The target, a 4Fe-4S ferredoxin-type domain-containing protein from Campylobacterales: MGKTGRSGFLGVLSQIFKEESTVIRPPYAVTDATFEECKTCAAACVDVCEEKIIRTDSMGVPFLDFSANGCSGCEKCMEACSPNVLNDPQWFVQAKAHISTMSCMSHHDTICFSCKEPCMENAIVFEGMFRPIIIPDKCTGCGYCIAVCPSAAIAMSA

The starting design, an 89-residue minibinder: NIYFSIFNKKFEKLKEKYEEIVKKNPNRNKREKRKLYKKASIDFQKFNFKEEILFKELKSKGIISKEEFEEFQYLNYQKNKELFKVLKQ

Folding the sequences together gives this model.
Amino acid sequence: MGKTGRSGFLGVLSQIFKEESTVIRPPYAVTDATFEECKTCAAACVDVCEEKIIRTDSMGVPFLDFSANGCSGCEKCMEACSPNVLNDPQWFVQAKAHISTMSCMSHHDTICFSCKEPCMENAIVFEGMFRPIIIPDKCTGCGYCIAVCPSAAIAMSA
Amino acid sequence: NIYFSIFNKKFEKLKEKYEEIVKKNPNRNKREKRKLYKKASIDFQKFNFKEEILFKELKSKGIISKEEFEEFQYLNYQKNKELFKVLKQ
Repeated sequence: MGKTGRSGFLGVLSQIFKEESTVIRPPYAVTDATFEECKTCAAACVDVCEEKIIRTDSMGVPFLDFSANGCSGCEKCMEACSPNVLNDPQWFVQAKAHISTMSCMSHHDTICFSCKEPCMENAIVFEGMFRPIIIPDKCTGCGYCIAVCPSAAIAMSA
Repeated sequence: NIYFSIFNKKFEKLKEKYEEIVKKNPNRNKREKRKLYKKASIDFQKFNFKEEILFKELKSKGIISKEEFEEFQYLNYQKNKELFKVLKQ
């Protein structure tokens, strides 16, 4: 995050960068989705999400909030999406989790395993028994590792 | 030594808590399993941090050796796996 001050229009970009570098859209989005239809949609996807991770921005466009839970892959948001923006079951969350080695306690002398077990894809391995590393090719972007991290060292990025 | 014995006893209490939960809820669906995993991760994290603080202090005071501290770290890793084996049943 050391270079987050770059912006010719600080208000808009600063808000986005302050909220975790990227906004992560729900799974199942059709190829090249623009989410324009969401701006006039009742956002049924928010209400049907079992994990309660779907929020809408100020324009009504849905995004994922991983602060408490992750994506279970239940497909209910896709099924509820009447404009068919979420309509491609082959795509899951199009993002990868990343561990900040600066923030991760286990990279700094305090053993922590919290992120390992919620990861059902076994994408998290430990180098030298203590240093968790996410293998990108195994990470589905489900986000369950984020809320259990005691130092908030894990973020999603597209 | 006595610090490892106490560590193991504290862990067994945590494990018994989850063994009882699993026994009471034998037919857990995916969502229930995820909730339990999250709770267990947080509980083990709290247990682990308290024990790490203690064992680091014991090492700094020379009460346990560097090798005994490394043994604690390995045991802690093993106990994490042991707890989650209970949840996977």

The site consists mostly of loops. The target offers nonpolar side chains, including Ile111, Phe113, Met120, Met129 and Phe130, along with exposed backbone groups and the acidic Glu50, Glu51 and Glu117. The binder meets this surface with its second and third helices. All structures and outcomes here are computed rather than measured, with effects on binding predicted by evaluating modelled interfaces. Each mutant is made from, and compared with, the best design so far, called the working design.

## Mutant 1: R34Q

With R34Q, the modelled interaction gets much stronger. On helix 2, Arg34 lies against the target's Met120 and Tyr144. Glutamine keeps those contacts and adds a hydrogen bond to the target backbone at Pro118, suggesting that a shorter, neutral amide suits this spot. Nearby, binder Lys30 gains contact with target Met120 and a salt bridge to Glu121, while binder Arg31 reaches target Ser72. R34Q is carried forward.

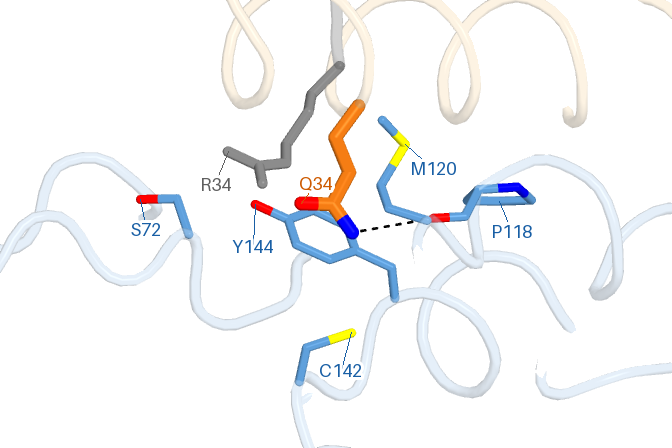
R34Q near target Pro118, Met120 and Tyr144, with the old side chain gray, the new one orange and target residues blue. Throughout, dashed lines are the polar contacts of just the one model drawn; only those that persist from model to model count as bonds in the text.

## Mutant 2: E52V

E52V makes the modelled interaction much weaker. Glu52, on helix 2, rests against the target's Thr110 and Ile111 and hydrogen-bonds to the Ile111 backbone. Valine is shorter and its side chain cannot form that bond, a plausible cause of the loss. The mutant cannot be placed reliably on the target, so its contacts are unknown.

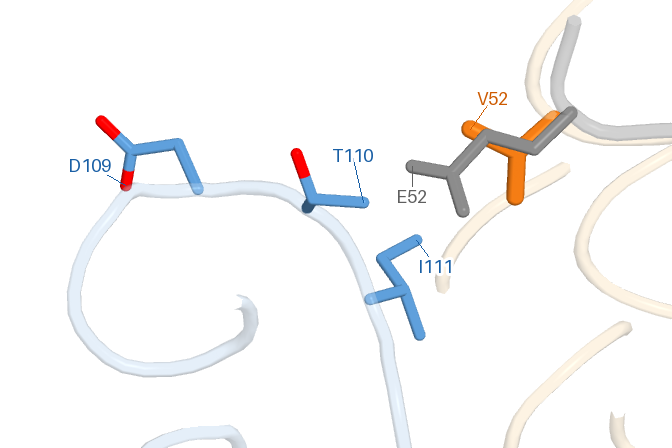
E52V beside target Asp109, Thr110 and Ile111.

## Mutant 3: K33D and S41V

Together, K33D and S41V greatly weaken the modelled interaction. Both sit on helix 2. Lys33 only grazes target Met120, and aspartate finds no steady partner. Ser41 fits against the target's Ser114 and Pro118 and hydrogen-bonds to the Ser114 backbone; valine touches Ser114 and Val148 but loses the bond. Binder Lys30 also loses its contacts, while Arg31 turns toward target Glu50 and Glu51. The missing hydroxyl may matter, but the two mutations' effects cannot be separated.

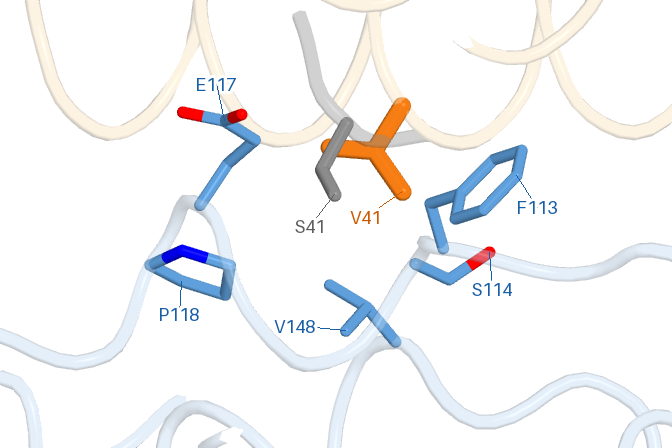
S41V among target Ser114, Pro118 and Val148.

## Mutant 4: R31Y

The modelled interaction gets weaker with R31Y. Arg31, on helix 2, forms a salt bridge with target Glu50 and touches Ser72 and Cys74. Tyrosine stays against Ser72 and hydrogen-bonds to Glu50 and Glu51. Further along the helix, binder Lys38 and Ser41 lose their packing against target Val148 and Ser114, respectively, so the rigid ring may disturb how the helix sits.

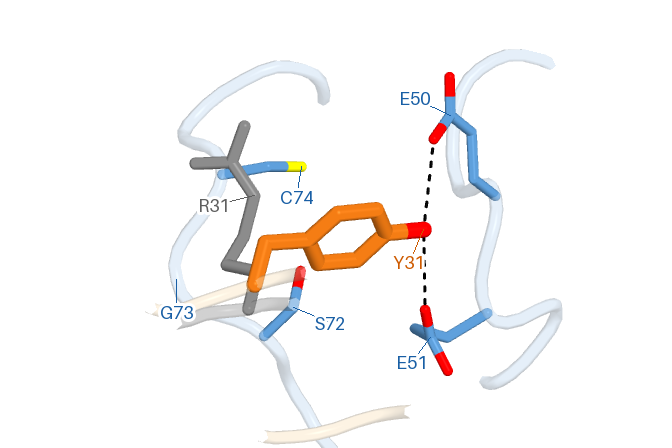
R31Y with target Glu50, Glu51, Ser72 and Cys74.

## Mutant 5: E52Y

E52Y leaves the modelled interaction much weaker. No dependable bound arrangement emerges to compare with Glu52's hold on target Thr110 and Ile111. Tyrosine can form hydrogen bonds, but its hydroxyl sits beyond a bulky ring and probably cannot stand in for the carboxylate.

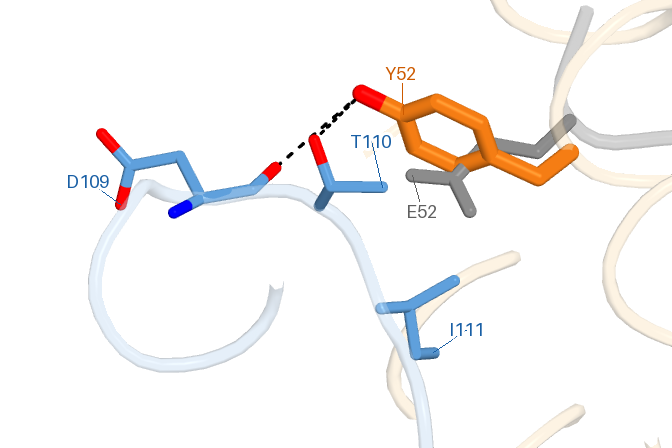
E52Y next to target Asp109, Thr110 and Ile111.

## Mutant 6: E52K

Reversing a charge with E52K weakens the modelled interaction sharply. The complex is too uncertain to assign lysine any contacts. Although long and flexible, its side chain donates hydrogen bonds where glutamate accepts them, so it presumably cannot replace the bond to the backbone of target Ile111.

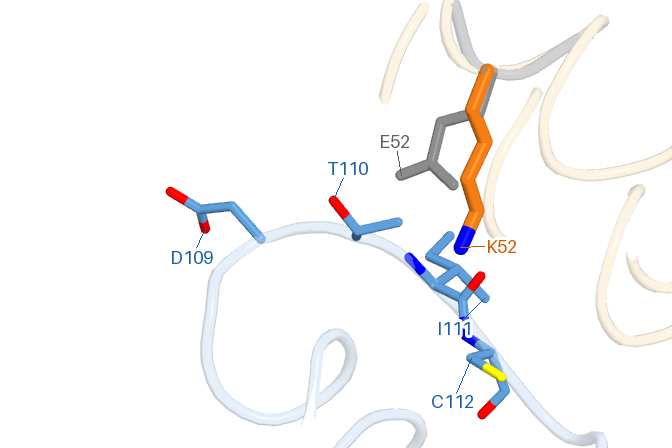
E52K laid onto the earlier design's pose, near target Thr110, Ile111 and Cys112.

## Mutant 7: E52I

With E52I, the modelled interaction is much weaker. Isoleucine still lies against target Thr110 and Ile111, but the backbone hydrogen bond is gone, and binder Lys30 and Arg31 lose contacts elsewhere. Local packing survives without rescuing the design, which suggests that a well-placed hydrogen-bond acceptor is what valine, tyrosine, lysine and isoleucine all fail to supply.

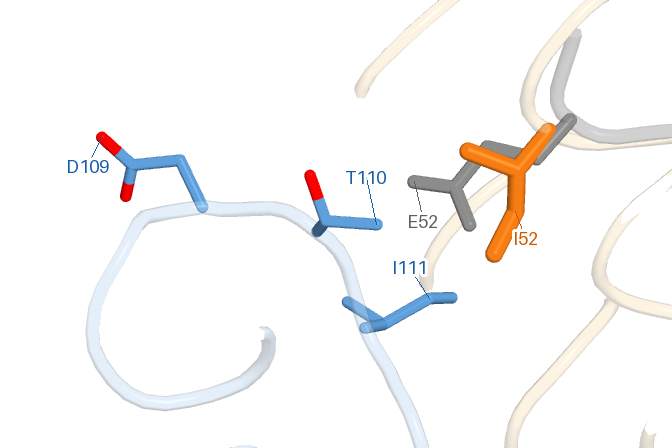
E52I alongside target Asp109, Thr110 and Ile111.

## Mutant 8: S41W

S41W produces a much weaker modelled interaction. Serine tucks against target Ser114 and Pro118 and bonds to the backbone, whereas the tryptophan mutant has no trustworthy placement. Its large ring probably cannot fit where the helix runs so close to the target. The working design still carries only R34Q.

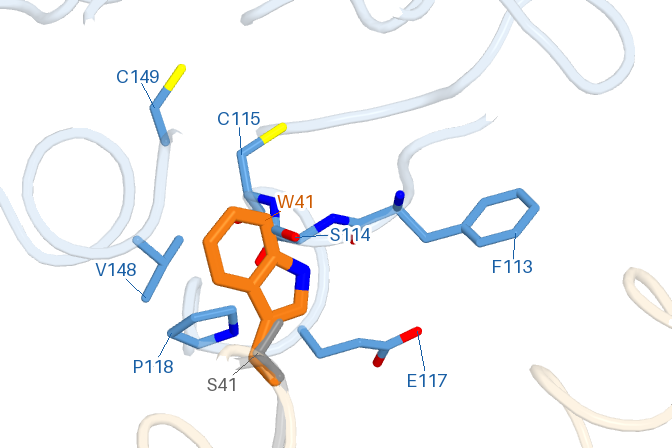
S41W laid onto the earlier design's pose, among target Ser114, Glu117, Pro118 and Val148.

## Mutant 9: Q73A and N76S

Combining Q73A and N76S makes the modelled interaction stronger. Both shorten side chains on helix 3. Gln73 touches target Ile111, while alanine meets Phe130 instead. Asn76 brushes target Phe113, and serine only skims Ile111 and Phe113. Binder Phe72 now reaches target Ile111. Binder Gln45 gains contact with target Cys112 but gives up hydrogen bonds to Ser114 and the Val148 backbone.

Smaller side chains may let the helix settle better against the nonpolar patch, though neither mutation can be credited alone. Both join the working design.

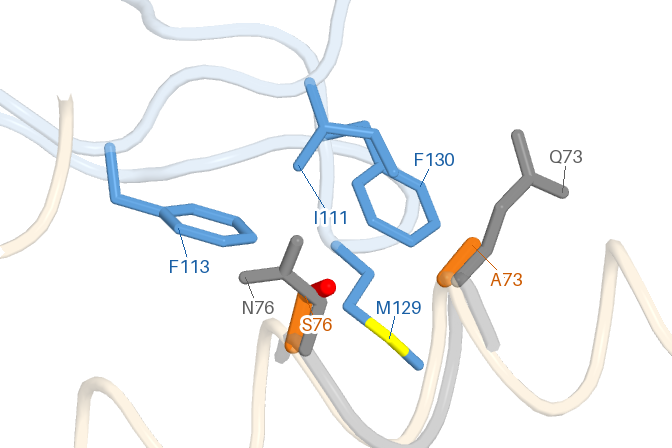
Q73A and N76S with target Ile111, Phe113, Met129 and Phe130.

## Mutant 10: K38N

K38N strengthens the modelled interaction. On helix 2, Lys38 hydrogen-bonds to the target's Asn69 and Ala68 backbone and touches Val148. Asparagine keeps only the Val148 contact, so the local changes do not explain the gain. The benefit may be indirect, as binder Arg31 adds a hydrogen bond to the backbone of target Glu50 and contact with Glu51. The working design now carries R34Q, K38N, Q73A and N76S.

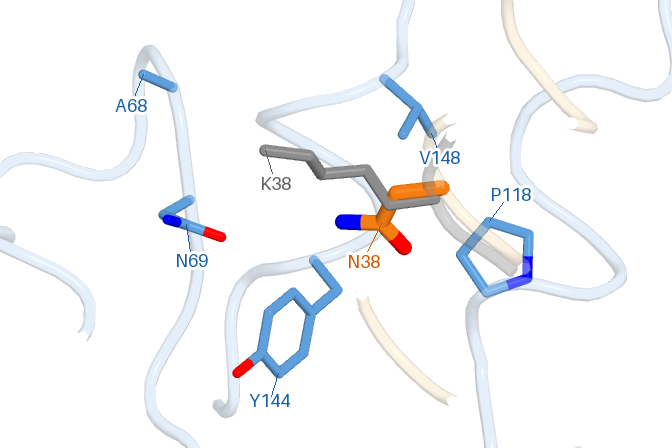
K38N near target Ala68, Asn69 and Val148.

## Mutant 11: F72L

The modelled interaction becomes much weaker with F72L. Binder Phe72, on helix 3, leans on target Ile111, and the leucine mutant yields no reliable complex. Leucine is also hydrophobic, so the reach or flat face of the ring may be what counts.

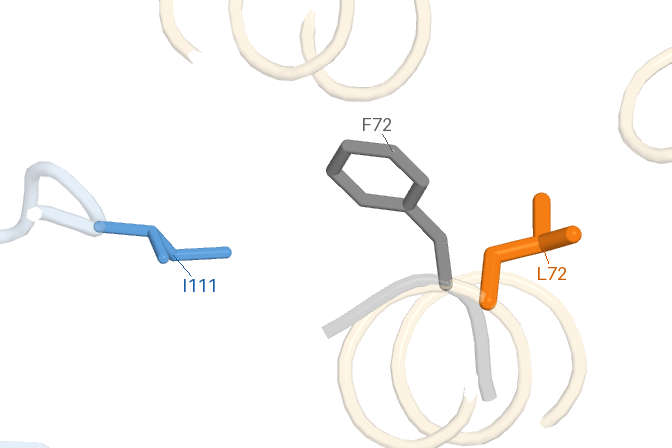
F72L laid onto the earlier design's pose, beside target Ile111.

## Mutant 12: R31N

R31N leaves the modelled interaction about the same. In the working design, Arg31 forms salt bridges with target Glu50 and Glu51 and bonds to the Glu50 backbone. Asparagine makes only glancing contact with these residues and Ser72. The salt bridges apparently add little net benefit, perhaps because water competes for the charged groups. Arg31 stays.

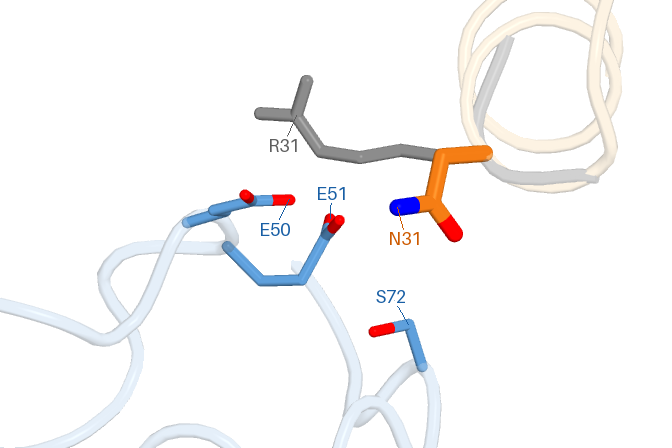
R31N with target Glu50, Glu51 and Ser72.

## Mutant 13: K30S and R31Y

Pairing K30S with R31Y makes the modelled interaction much weaker. Lys30, on helix 2, hardly reaches target Ser72, while serine hydrogen-bonds to Glu51. Tyrosine trades Arg31's salt bridges and backbone bond for contact with the target's Glu51 and Lys52. The binder shifts, and its Gln34 loses both the bond to target Pro118 and contact with Met120. That displacement may explain the loss. R31Y alone is unfavorable in an earlier background, but its share here is uncertain.

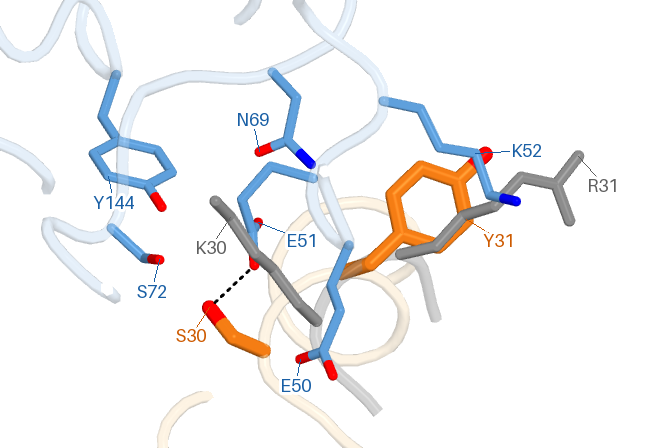
K30S and R31Y near target Glu50, Glu51, Lys52 and Ser72, with the old binder laid onto the new pose.

## Mutant 14: Q34R

Q34R, which restores the starting residue, greatly weakens the modelled interaction. Arginine retains contact with target Met120 and Tyr144 but lacks glutamine's hydrogen bond to the Pro118 backbone. Seeing the same preference in both directions, in different backgrounds, supports the inference that this bond matters.

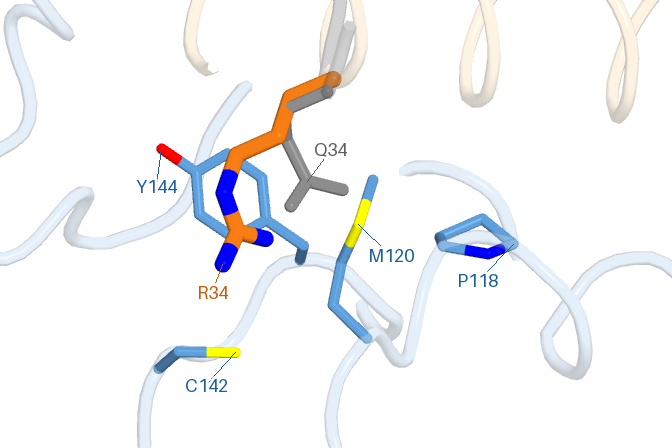
Q34R among target Pro118, Met120 and Tyr144.

## Mutant 15: A73M

With A73M, the modelled interaction is essentially unchanged. Methionine keeps alanine's contact with target Phe130 and adds Ile111, which binder Ser76 also meets more closely. The extra packing may be offset by the cost of ordering a flexible side chain. Small size therefore seems unnecessary at position 73, though the working design keeps alanine.

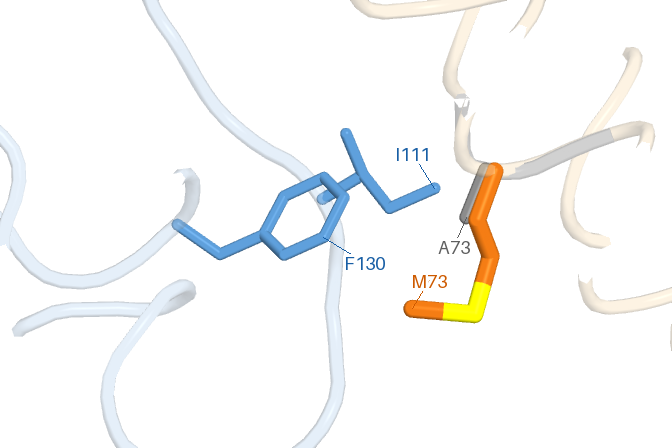
A73M beside target Ile111 and Phe130.

## Mutant 16: R31Q and Y77R

R31Q with Y77R gives a much weaker modelled interaction. Arg31 pairs with target Glu50 and Glu51, and Tyr77, on helix 3, lies against target Phe113 and Met129. Neither replacement can be located with confidence. Since position 31 tolerates asparagine, exchanging an aromatic ring for a charge at the nonpolar patch is the likelier cause, but no mutant isolates Y77R.

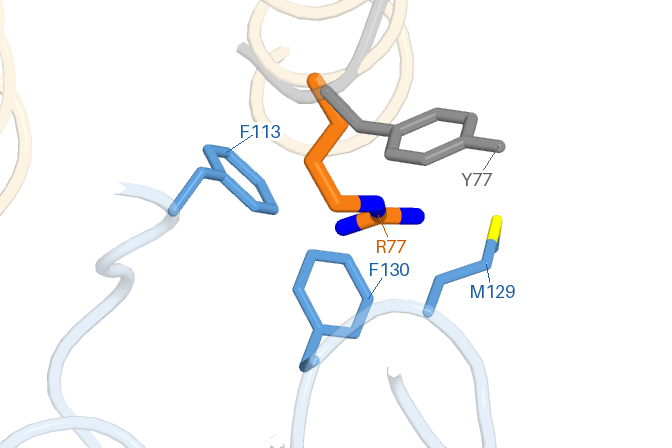
Y77R laid onto the earlier design's pose, near target Phe113, Met129 and Phe130.

## The resulting design

The best design overall is mutant 10, carrying R34Q, K38N, Q73A and N76S. Its modelled interaction is much stronger than the starting design's, and its interface is predicted with confidence.

Its sequence: NIYFSIFNKKFEKLKEKYEEIVKKNPNRNKREKQKLYNKASIDFQKFNFKEEILFKELKSKGIISKEEFEEFAYLSYQKNKELFKVLKQ

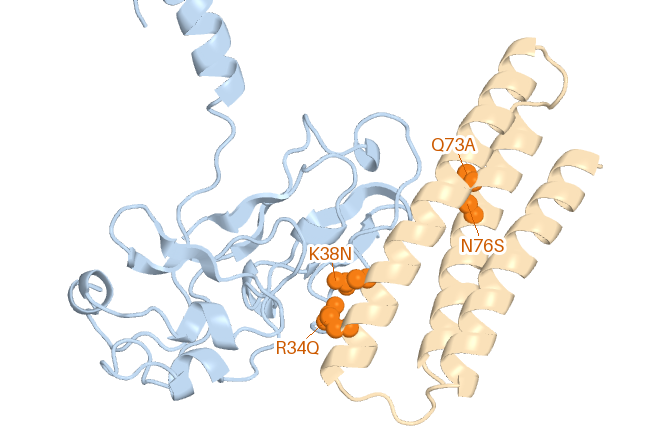
The whole final complex, with the target pale blue, the binder pale orange and side chains that differ from the start shown as orange spheres.

## What this target wants

Along binder helix 2, the predictions favor polar side chains sized to reach the target's loop backbone: Gln34 to Pro118, Glu52 to Ile111 and, less directly tested, a small Ser41 to Ser114. Asparagine is preferred to lysine at position 38, for unclear reasons.

On helix 3, they favor aromatic rings against the target's nonpolar patch, with Phe72 on Ile111 and probably Tyr77 on Phe113 and Met129. Binder Ala73 and Ser76 help as a pair, and methionine serves about equally at 73. Untested positions also contribute contacts, including binder Tyr37 against target Glu117 and Met120, binder Phe49 against target Met105 and Thr110, and binder Lys88 in a salt bridge with target Glu117.

The predictions argue against arginine at binder position 34, bulk at 41, replacing Glu52 and shortening Phe72 to leucine. Position 31 accepts arginine or asparagine, but tyrosine is best avoided. Overall, they favor preserving the backbone hydrogen bonds and aromatic packing ahead of the salt bridges to target Glu50 and Glu51.